# Reading a nanobody interface, swap by swap

The target is the anti-sigma F factor antagonist from Bacillota.

Target sequence: MILKTERQGANLIVFIDGELDLETAPLFKETIEKKLNQYESVRHLILDLEKVSFIDSSGLGAILGRYKRLSGQGGKISAIKVSQPVKRIFELSGLLKVVKIYENRQQALDNK

Starting nanobody, numbered sequentially along the chain: EVQLVESGGRLVRTGGSLRLSCAASGFTSRILVMGWFRQAPGKEREVVAAIIVLVDFRWHADSVKGRFTISRDNAKNTVYLQMNSLKPEDTAVYYCAASAWGPDRRTPIVYWGQGTQVTVSS

The two are predicted to dock like this:
Amino acid sequence: MILKTERQGANLIVFIDGELDLETAPLFKETIEKKLNQYESVRHLILDLEKVSFIDSSGLGAILGRYKRLSGQGGKISAIKVSQPVKRIFELSGLLKVVKIYENRQQALDNK
Amino acid sequence: EVQLVESGGRLVRTGGSLRLSCAASGFTSRILVMGWFRQAPGKEREVVAAIIVLVDFRWHADSVKGRFTISRDNAKNTVYLQMNSLKPEDTAVYYCAASAWGPDRRTPIVYWGQGTQVTVSS
């Protein structure tokens, strides 16, 4: 799993390349926690899932953990470029109640 | 073979309580999500509650929030639906569902139980 991050004001964009599962969820968590500690003004986490085709329960839990932290600070979490298989898992798990899906970065950035 | 077996559905009076259970067996890959759906006569199947397996995340539909509680026995791959303050509109066939990735890890599969009838009388 390869992670890249980009900050734009109060937005932190995370690009995920690979699978988000039991093996990779710790790195995902630690990378985002470090950025949120470094940039205390971030209120919107945007996950770019274009290159993600697989998420297991550990991955879903890691996303939910980021939501819990951000919502506790008045922030929110969004996802963009979500594949149909991953979108179906989000729908069945109820994650769509806490993660808003947009088609692209611009739509997510415009919805502050 | 993959099986989801619901039990506990029966006739109860308005205001009553009922506990449904669903045992999952035969899965060859890790279950991601388990949940409860219901289908009333002439209506589409709707989600009632879900739990993400192995993490502490549970959610309930607004229509049942505060009255129904989903829970899971981690050791047994069994989920429960505790239904309190039952109303006639809760009358439906209740289905257990589980989601897991298929063998290729590219196709999510949803497995359904046979359903258990819950009838709430006035």

Every structure and every effect on binding described here comes from computation, not measurement.

## The CDR2 and CDR3 loops

Does combining V53L, F57L and P108T in the binder favour binding or disfavour it? The prediction disfavours it. Two CDR2 residues become leucine, one growing and the other losing its aromatic ring, while CDR3 trades a rigid proline for a polar threonine. Neither the starting design nor this variant can be placed reliably on the target, so no contact explains the drop.

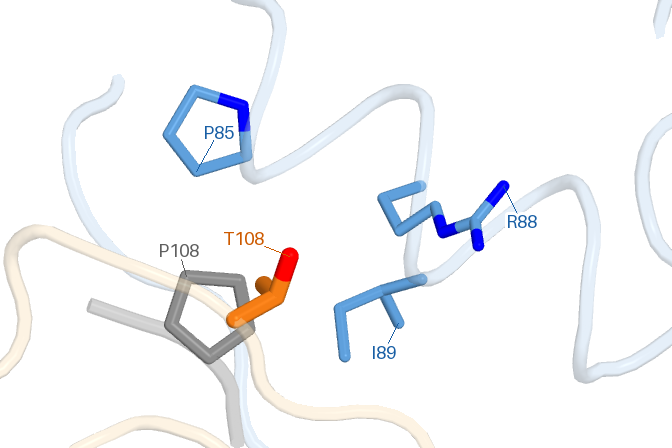
P108T, with the old side chain in gray, the new one in orange and target residues P85, R88 and I89 in blue. Throughout, dashed lines are the polar contacts of just the one model drawn; only those that persist from model to model count as bonds in the text.

Should W101M be avoided? Yes, predicted binding drops. This CDR3 swap exchanges a broad ring that can donate a hydrogen bond for a slim, flexible chain. The tryptophan seems to contribute something, but with the docking uncertain before and after, we cannot say what.

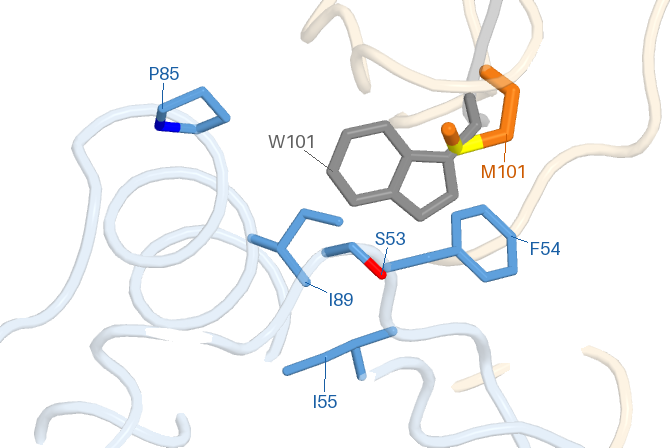
W101M beside target residues F54, I55, P85 and I89.

In what direction, if any, would R105A move binding? Downward, by the computation. Alanine removes both the positive charge and the long reach of this CDR3 arginine. Either could matter, and the modelled complex is too doubtful to tell them apart.

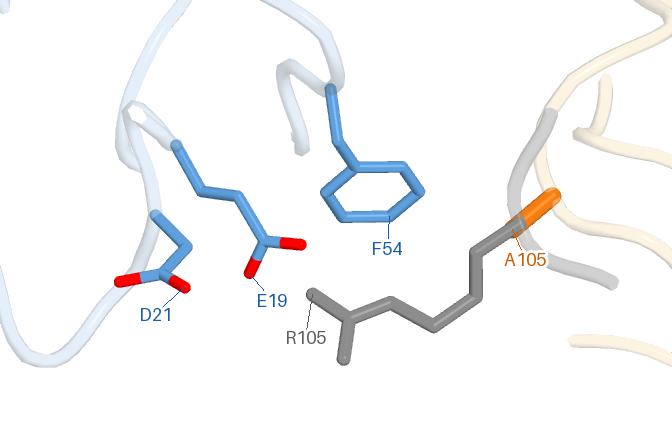
R105A with target residues E19, D21 and F54.

Would P108W strengthen the binder's grip? No, the predicted grip weakens. Tryptophan adds a large hydrophobic surface to CDR3 and removes proline's restraint on the backbone. The extra surface does not give the nanobody a definite seat on the target.

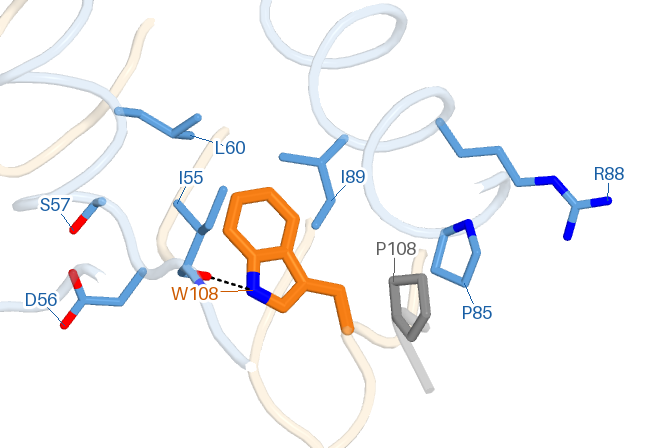
P108W among target residues including S57, P85, R88 and I89.

Would I regret ordering A50T, I52R and R105F together? Probably, since computed binding gets worse. CDR2 takes on a hydroxyl and a positive charge where it had plain hydrocarbon, and CDR3 exchanges a charge for a ring. The placement remains unreliable, and the blame cannot be divided among the swaps.

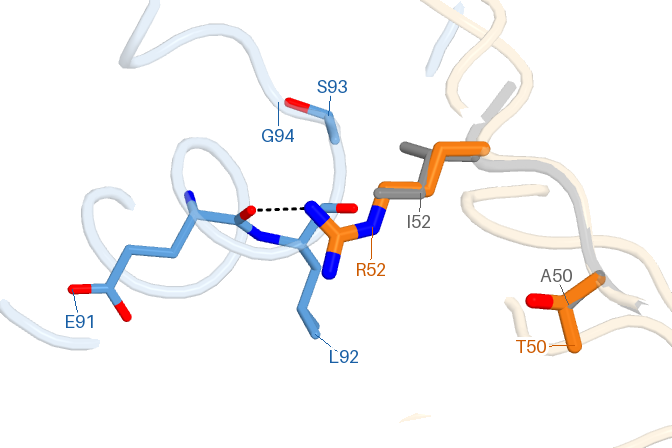
I52R and A50T near target residues E91, L92, S93 and G94, with the old binder laid onto the new pose.

Do V53L, W101M and V110I, taken together, favour binding or disfavour it? They are predicted to disfavour it. Valines in CDR2 and CDR3 each grow by a carbon, which does not rescue a design carrying W101M, already unfavourable alone. There are still no dependable contacts to read.

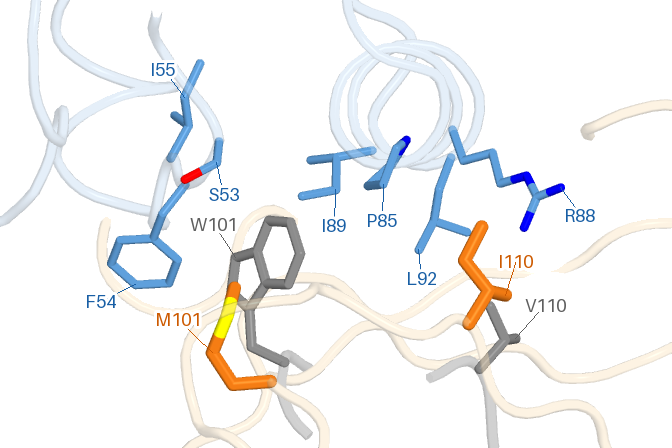
W101M and V110I with target residues including F54, R88, I89 and L92.

Is W101I a swap to avoid? Yes, modelled binding falls. Branched isoleucine fails to stand in for tryptophan, as flexible methionine did, which suggests that hydrophobicity alone is not enough here. The docking is again unresolved, and the starting sequence remains the best design so far.

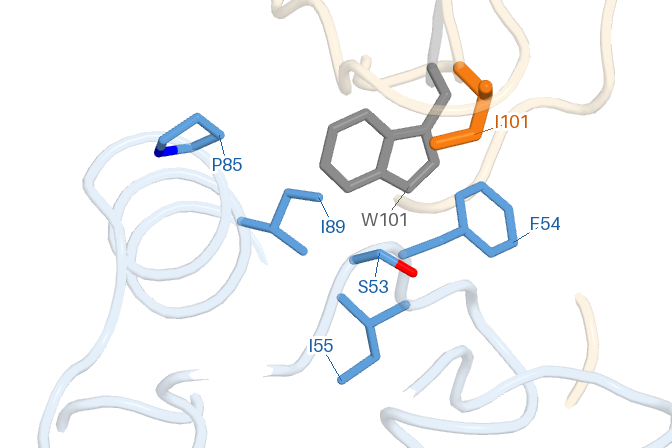
W101I beside target residues F54, I55, P85 and I89.

## CDR1 and its neighbouring loops

Which way, if any, would L32V move binding? Upward, and the predicted gain is large. With leucine at this CDR1 position, the nanobody has no well-defined place on the target. With valine it does, and the new side chain rests against the target's D56, S57 and L60.

Valine is one carbon smaller and branches closer to the backbone. A plausible reading is that it covers this patch while letting the neighbouring loops come close, whereas leucine reaches too far. L32V is carried forward.

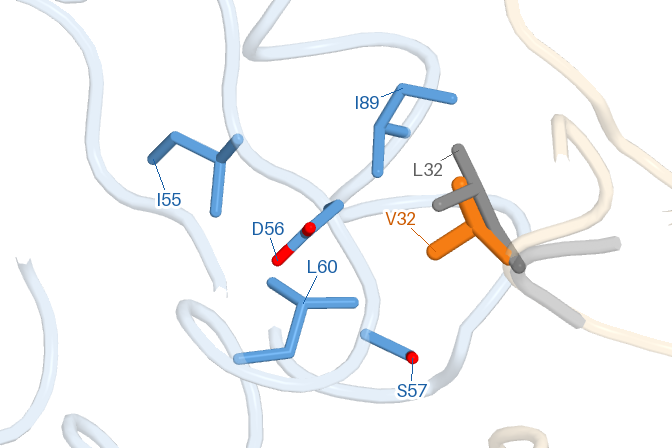
L32V with target residues D56, S57, L60 and I89.

Would V33H, V53W and P108F tighten the grip? No, predicted binding stays roughly where it was. In CDR1, H33 touches the target's L92 as well as the S93 that valine met. Binder position 53 keeps its hydrogen bond to target S57, as makes sense for a bond made by the backbone. In CDR3, F108 retains proline's contacts with target R88 and I89 but exchanges P85 for L92.

Elsewhere, the binder's R105 gains packing against target E19, while its V32 leaves target D56 and its W101 leaves target V86. Gains and losses may simply cancel, and these swaps are not kept.

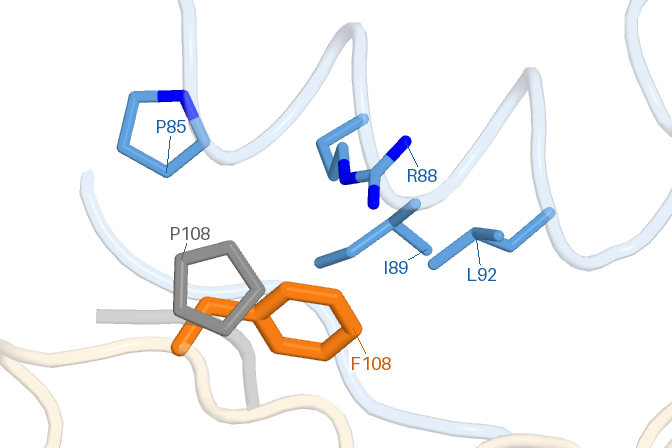
P108F with target residues P85, R88, I89 and L92.

Is the combination of V53L, R105Y and P108V an order I'd regret? Probably, as predicted binding gets far worse. In the best design so far, the backbone of V53 bonds to target S57, R105 forms salt bridges with target E19 and D21 while leaning on F54, and P108 lies against target P85, R88 and I89. After the swaps, no trustworthy docking remains. Tyrosine cannot supply the charge, and valine may let CDR3 change shape, but this trial isolates neither effect.

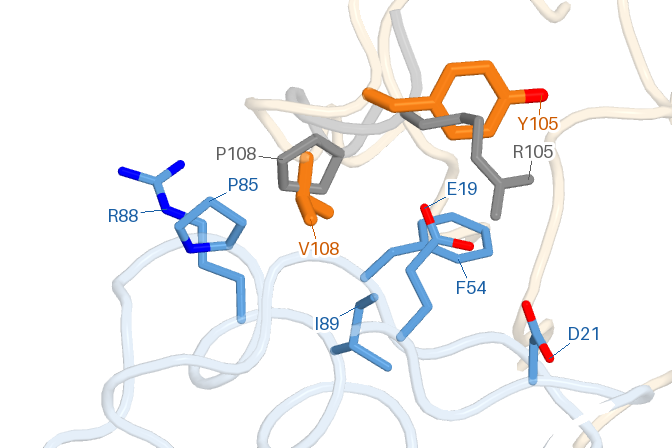
P108V and R105Y with target residues E19, D21, F54, P85, R88 and I89.

Does V32H work for binding or against it? Against it, in the prediction. Histidine still meets the target's D56 and S57, but it touches I89 in place of L60. In CDR3, W101 loses target V86 and P108 loses target I89, so the larger, more polar ring may be disturbing the neighbouring loop. Both leucine and histidine fare worse than valine, which points to a site suited to a compact side chain. V32 stays.

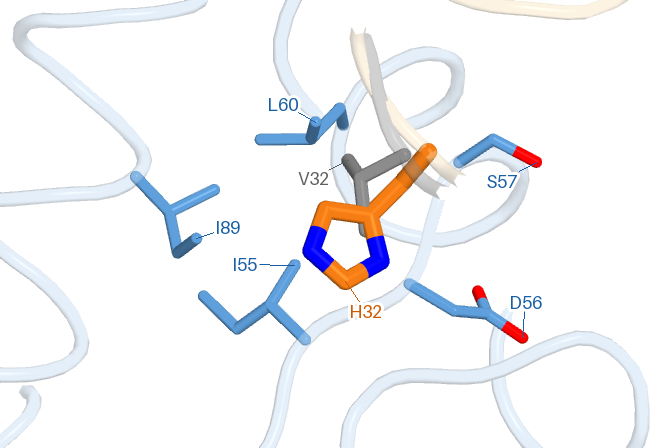
V32H with target residues D56, S57, L60 and I89.

## CDR3 and the surface around target F54, I89 and L92

Should we steer clear of S99L? No, it greatly boosts predicted binding. Serine at this CDR3 position touches only the target's L92, whereas leucine reaches both I89 and L92. These hydrophobic residues lie about a turn apart on a helix, and leucine probably covers them much better than a small hydroxyl-bearing side chain can.

The gain comes even though W59 loses a hydrogen bond to the backbone of target S93, and W101 and P108 lose touch with target V86 and I89, respectively. S99L joins L32V in the best design so far.

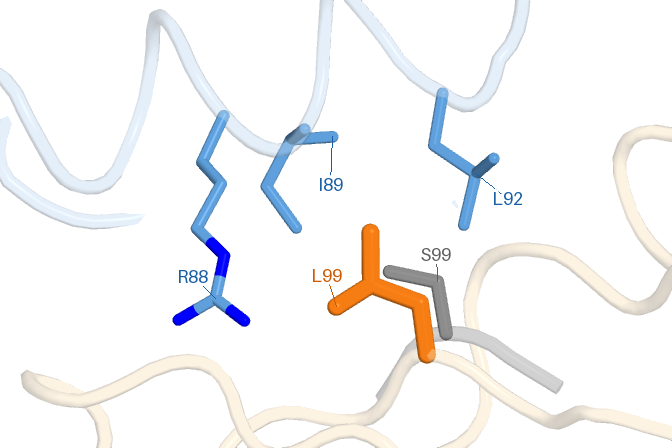
S99L with target residues R88, I89 and L92.

Where, if anywhere, would W59V, W101H and R105N take binding? Steeply downward, according to the prediction. Beforehand, W59 in CDR2 hydrogen-bonds to the backbone of target L92 and lies against G94 and K97. W101 nestles among target F54, P85 and I89 and bonds to the backbone of I55, while R105 pairs with the target's acidic E19 and D21.

With all three side chains made smaller, the nanobody no longer settles into a credible position. Losing so much aromatic surface is a likely cause, though no single swap can be convicted.

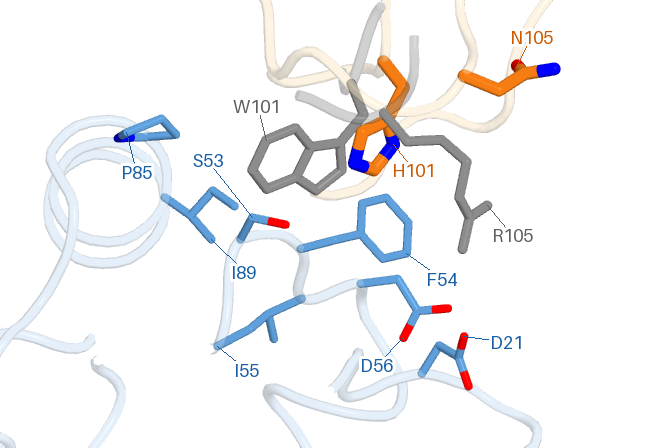
W101H and R105N with target residues including D21, F54, I55, P85 and I89.

Would W101I alone strengthen the grip, now that V32 and L99 are in place? No, the modelled grip is far weaker. Isoleucine holds on to the target's F54 but misses P85 and I89, and its side chain has no donor for the hydrogen bond to the backbone of target I55.

The effect also spreads. Although P108 regains target I89, V33 parts from target L92, F57 parts from target G94, and W59 loses its bond to the target's L92 backbone. Together with the earlier methionine and isoleucine results, this suggests that tryptophan's wide ring and its NH group help seat the whole nanobody. W101 stays.

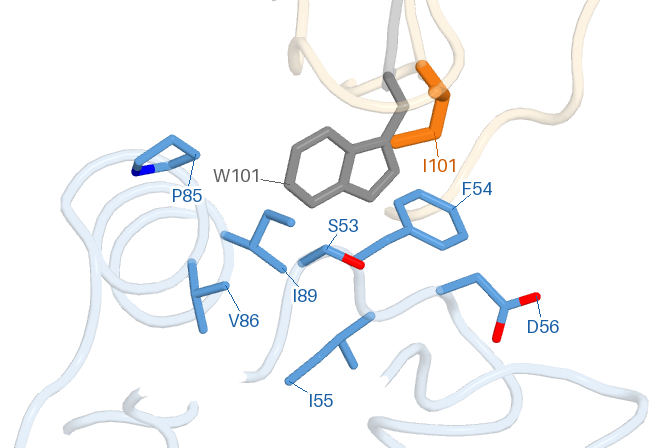
W101I among target residues including F54, I55, P85, V86 and I89.

Would I be sorry to have ordered L54G, R58S and V110M? No, predicted binding improves. The CDR2 swaps give up little: the binder's L54 only grazes target S57, and R58, like the new G54 and S58, has no consistent contact with the target. In CDR3, V110 merely brushes target R88, while the longer methionine settles against L92.

The binder's V32 also picks up target L60 and I89, and its A50 meets target L92. Better enclosure of that leucine is an attractive explanation, but a more flexible CDR2 could contribute too, so the credit belongs to the set. All three swaps are carried forward.

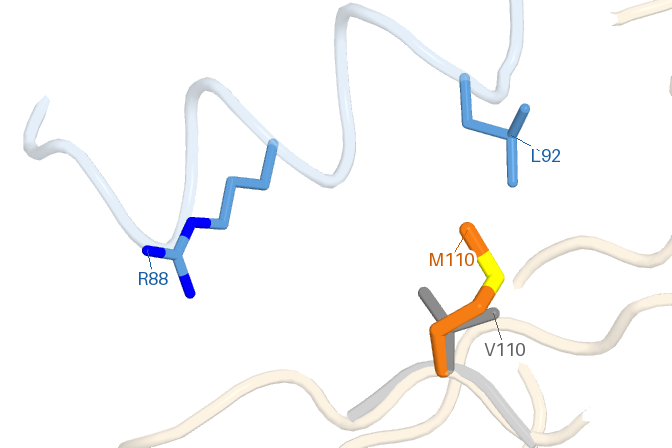
V110M with target residues R88 and L92.

## Polar contacts at target S93, E19 and D21

Is binding favoured or disfavoured by V33N? It is computed to be disfavoured. Valine in CDR1 sits against the target's L92 and S93, and asparagine replaces that packing with hydrogen bonds to the L92 backbone and to S93. An amide must shed water to make such bonds, and here they may not repay that cost and the lost packing. Histidine, tolerated earlier alongside other swaps, did pack against both residues. V33 stays.

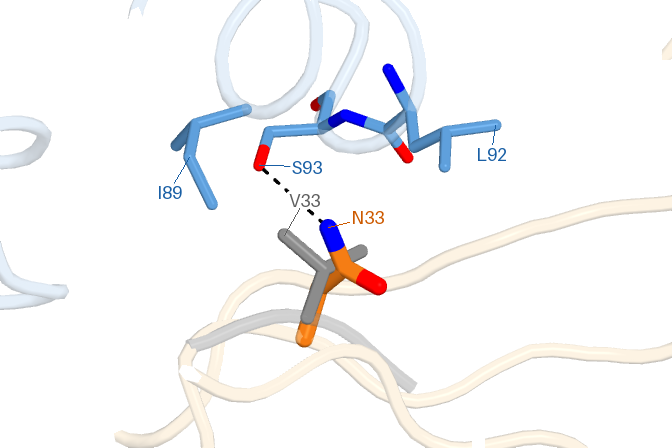
V33N with target residues I89, L92 and S93.

Should R105S be avoided? Not necessarily, since it is predicted to be neutral. Serine keeps the contact with target F54 but gives up the salt bridges to E19 and D21, and the binder's P108 loses target R88. Salt bridges near solvent often yield little net benefit, because water already satisfies both charges well.

Alanine here did hurt the starting design, so the tolerance may depend on serine itself or on the improved interface around it. With nothing gained, R105 is retained.

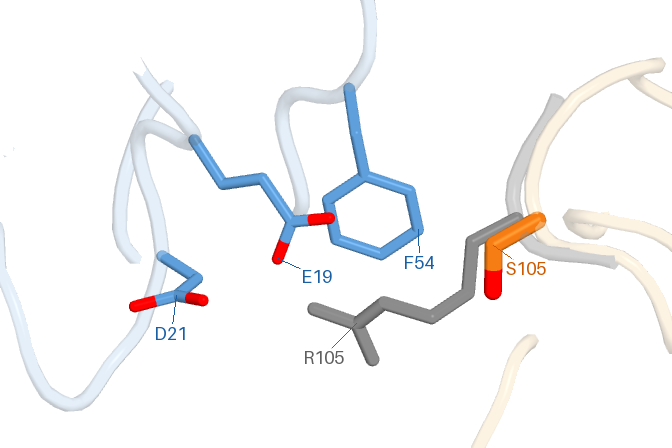
R105S with target residues E19, D21 and F54.

## CDR2 and the target helix from S57 to L64

In what direction, if any, does F57W shift binding? In neither, as the prediction stays about level. The binder's phenylalanine lies against target L64 and G94. Tryptophan keeps L64, trades G94 for V98 and adds a hydrogen bond to the backbone of target S93. Either aromatic ring seems to serve, and the extra bond brings no evident advantage, so the binder keeps F57.

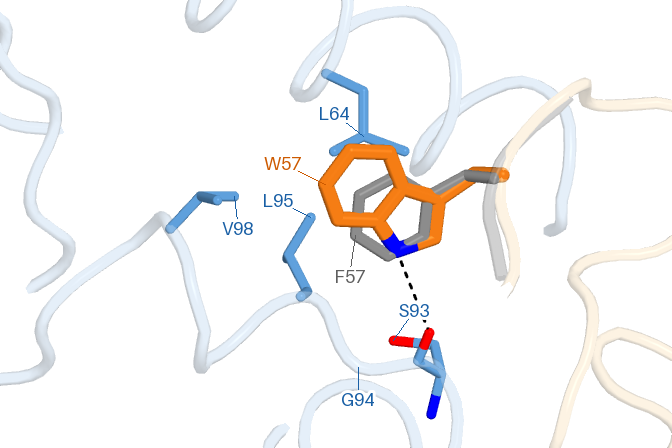
F57W with target residues L64, S93, G94 and V98.

Would I52F, V55I and L99N give the binder a firmer hold? No, the predicted hold is far weaker. In CDR2, F52 keeps target L60 and S93 but exchanges S57 for L64, and position 55 moves from target G61 to S57. In CDR3, N99 still touches target I89 and L92 but loses R88. The binder's A50 and F57 also lose target L92 and G94, respectively, and W59 loses its bond to the target's L92 backbone.

A polar amide against hydrophobic residues would fit the poorer showing of serine at position 99. The bulkier CDR2 residues could equally be displacing their loop, and the trial does not separate these explanations. None of the swaps is kept.

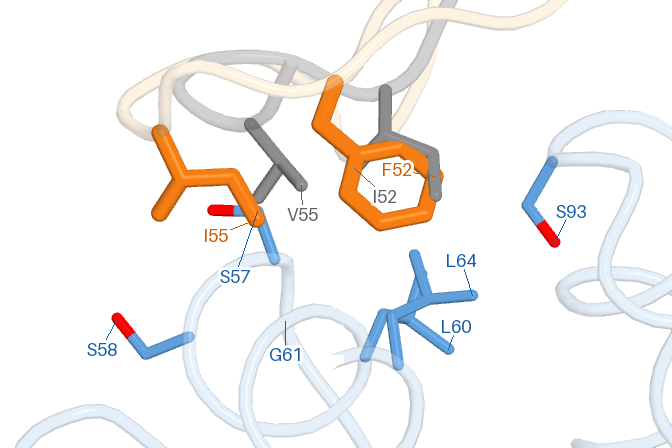
I52F and V55I with target residues S57, L60, G61, L64 and S93.

## The whole interface

The best design overall carries L32V, L54G, R58S, S99L and V110M. It is predicted to bind far better than the start, with a confidently modelled interface.

Its sequence: EVQLVESGGRLVRTGGSLRLSCAASGFTSRIVVMGWFRQAPGKEREVVAAIIVGVDFSWHADSVKGRFTISRDNAKNTVYLQMNSLKPEDTAVYYCAALAWGPDRRTPIMYWGQGTQVTVSS

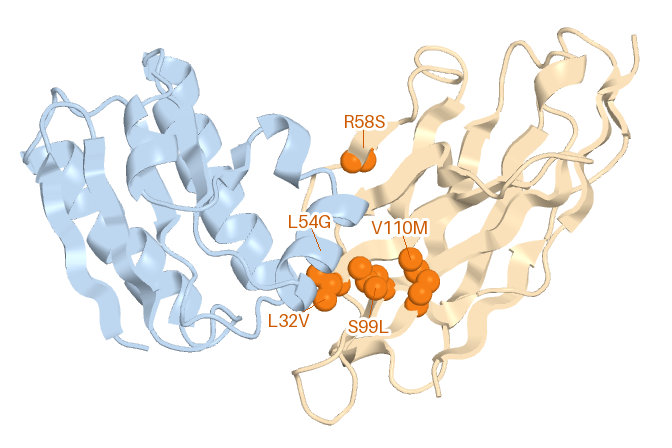
The final complex, with the target in pale blue, the binder in pale orange and the side chains that differ from the start as orange spheres.

So what does this target want from a binder? The predictions favour close hydrophobic cover of two helical patches, one around the target's S57 and L60 and the other around its I89 and L92. The clearest preferences in the binder are a compact valine at 32, a nonpolar leucine at 99, and a tryptophan at 101 that spans target F54, P85 and I89 while bonding to the backbone.

Around these, the binder's V33, framework F37, A50 and M110 gather on target L92, and W59 bonds to that residue's backbone. CDR2 follows the other helix through I52, V55, the backbone of V53 and an aromatic ring at 57, while P108 in CDR3 covers target P85, R88 and I89. Many of these supporting roles rest on modelled contacts rather than isolated swaps, and the salt bridges from R105 appear dispensable once the rest is in place.

The predictions argue against larger side chains at 32, small polar ones at 99, replacing the tryptophan at 101, and trading the packing at 33 for hydrogen bonds. On this surface, they favour a well-fitted nonpolar side chain over an added polar contact.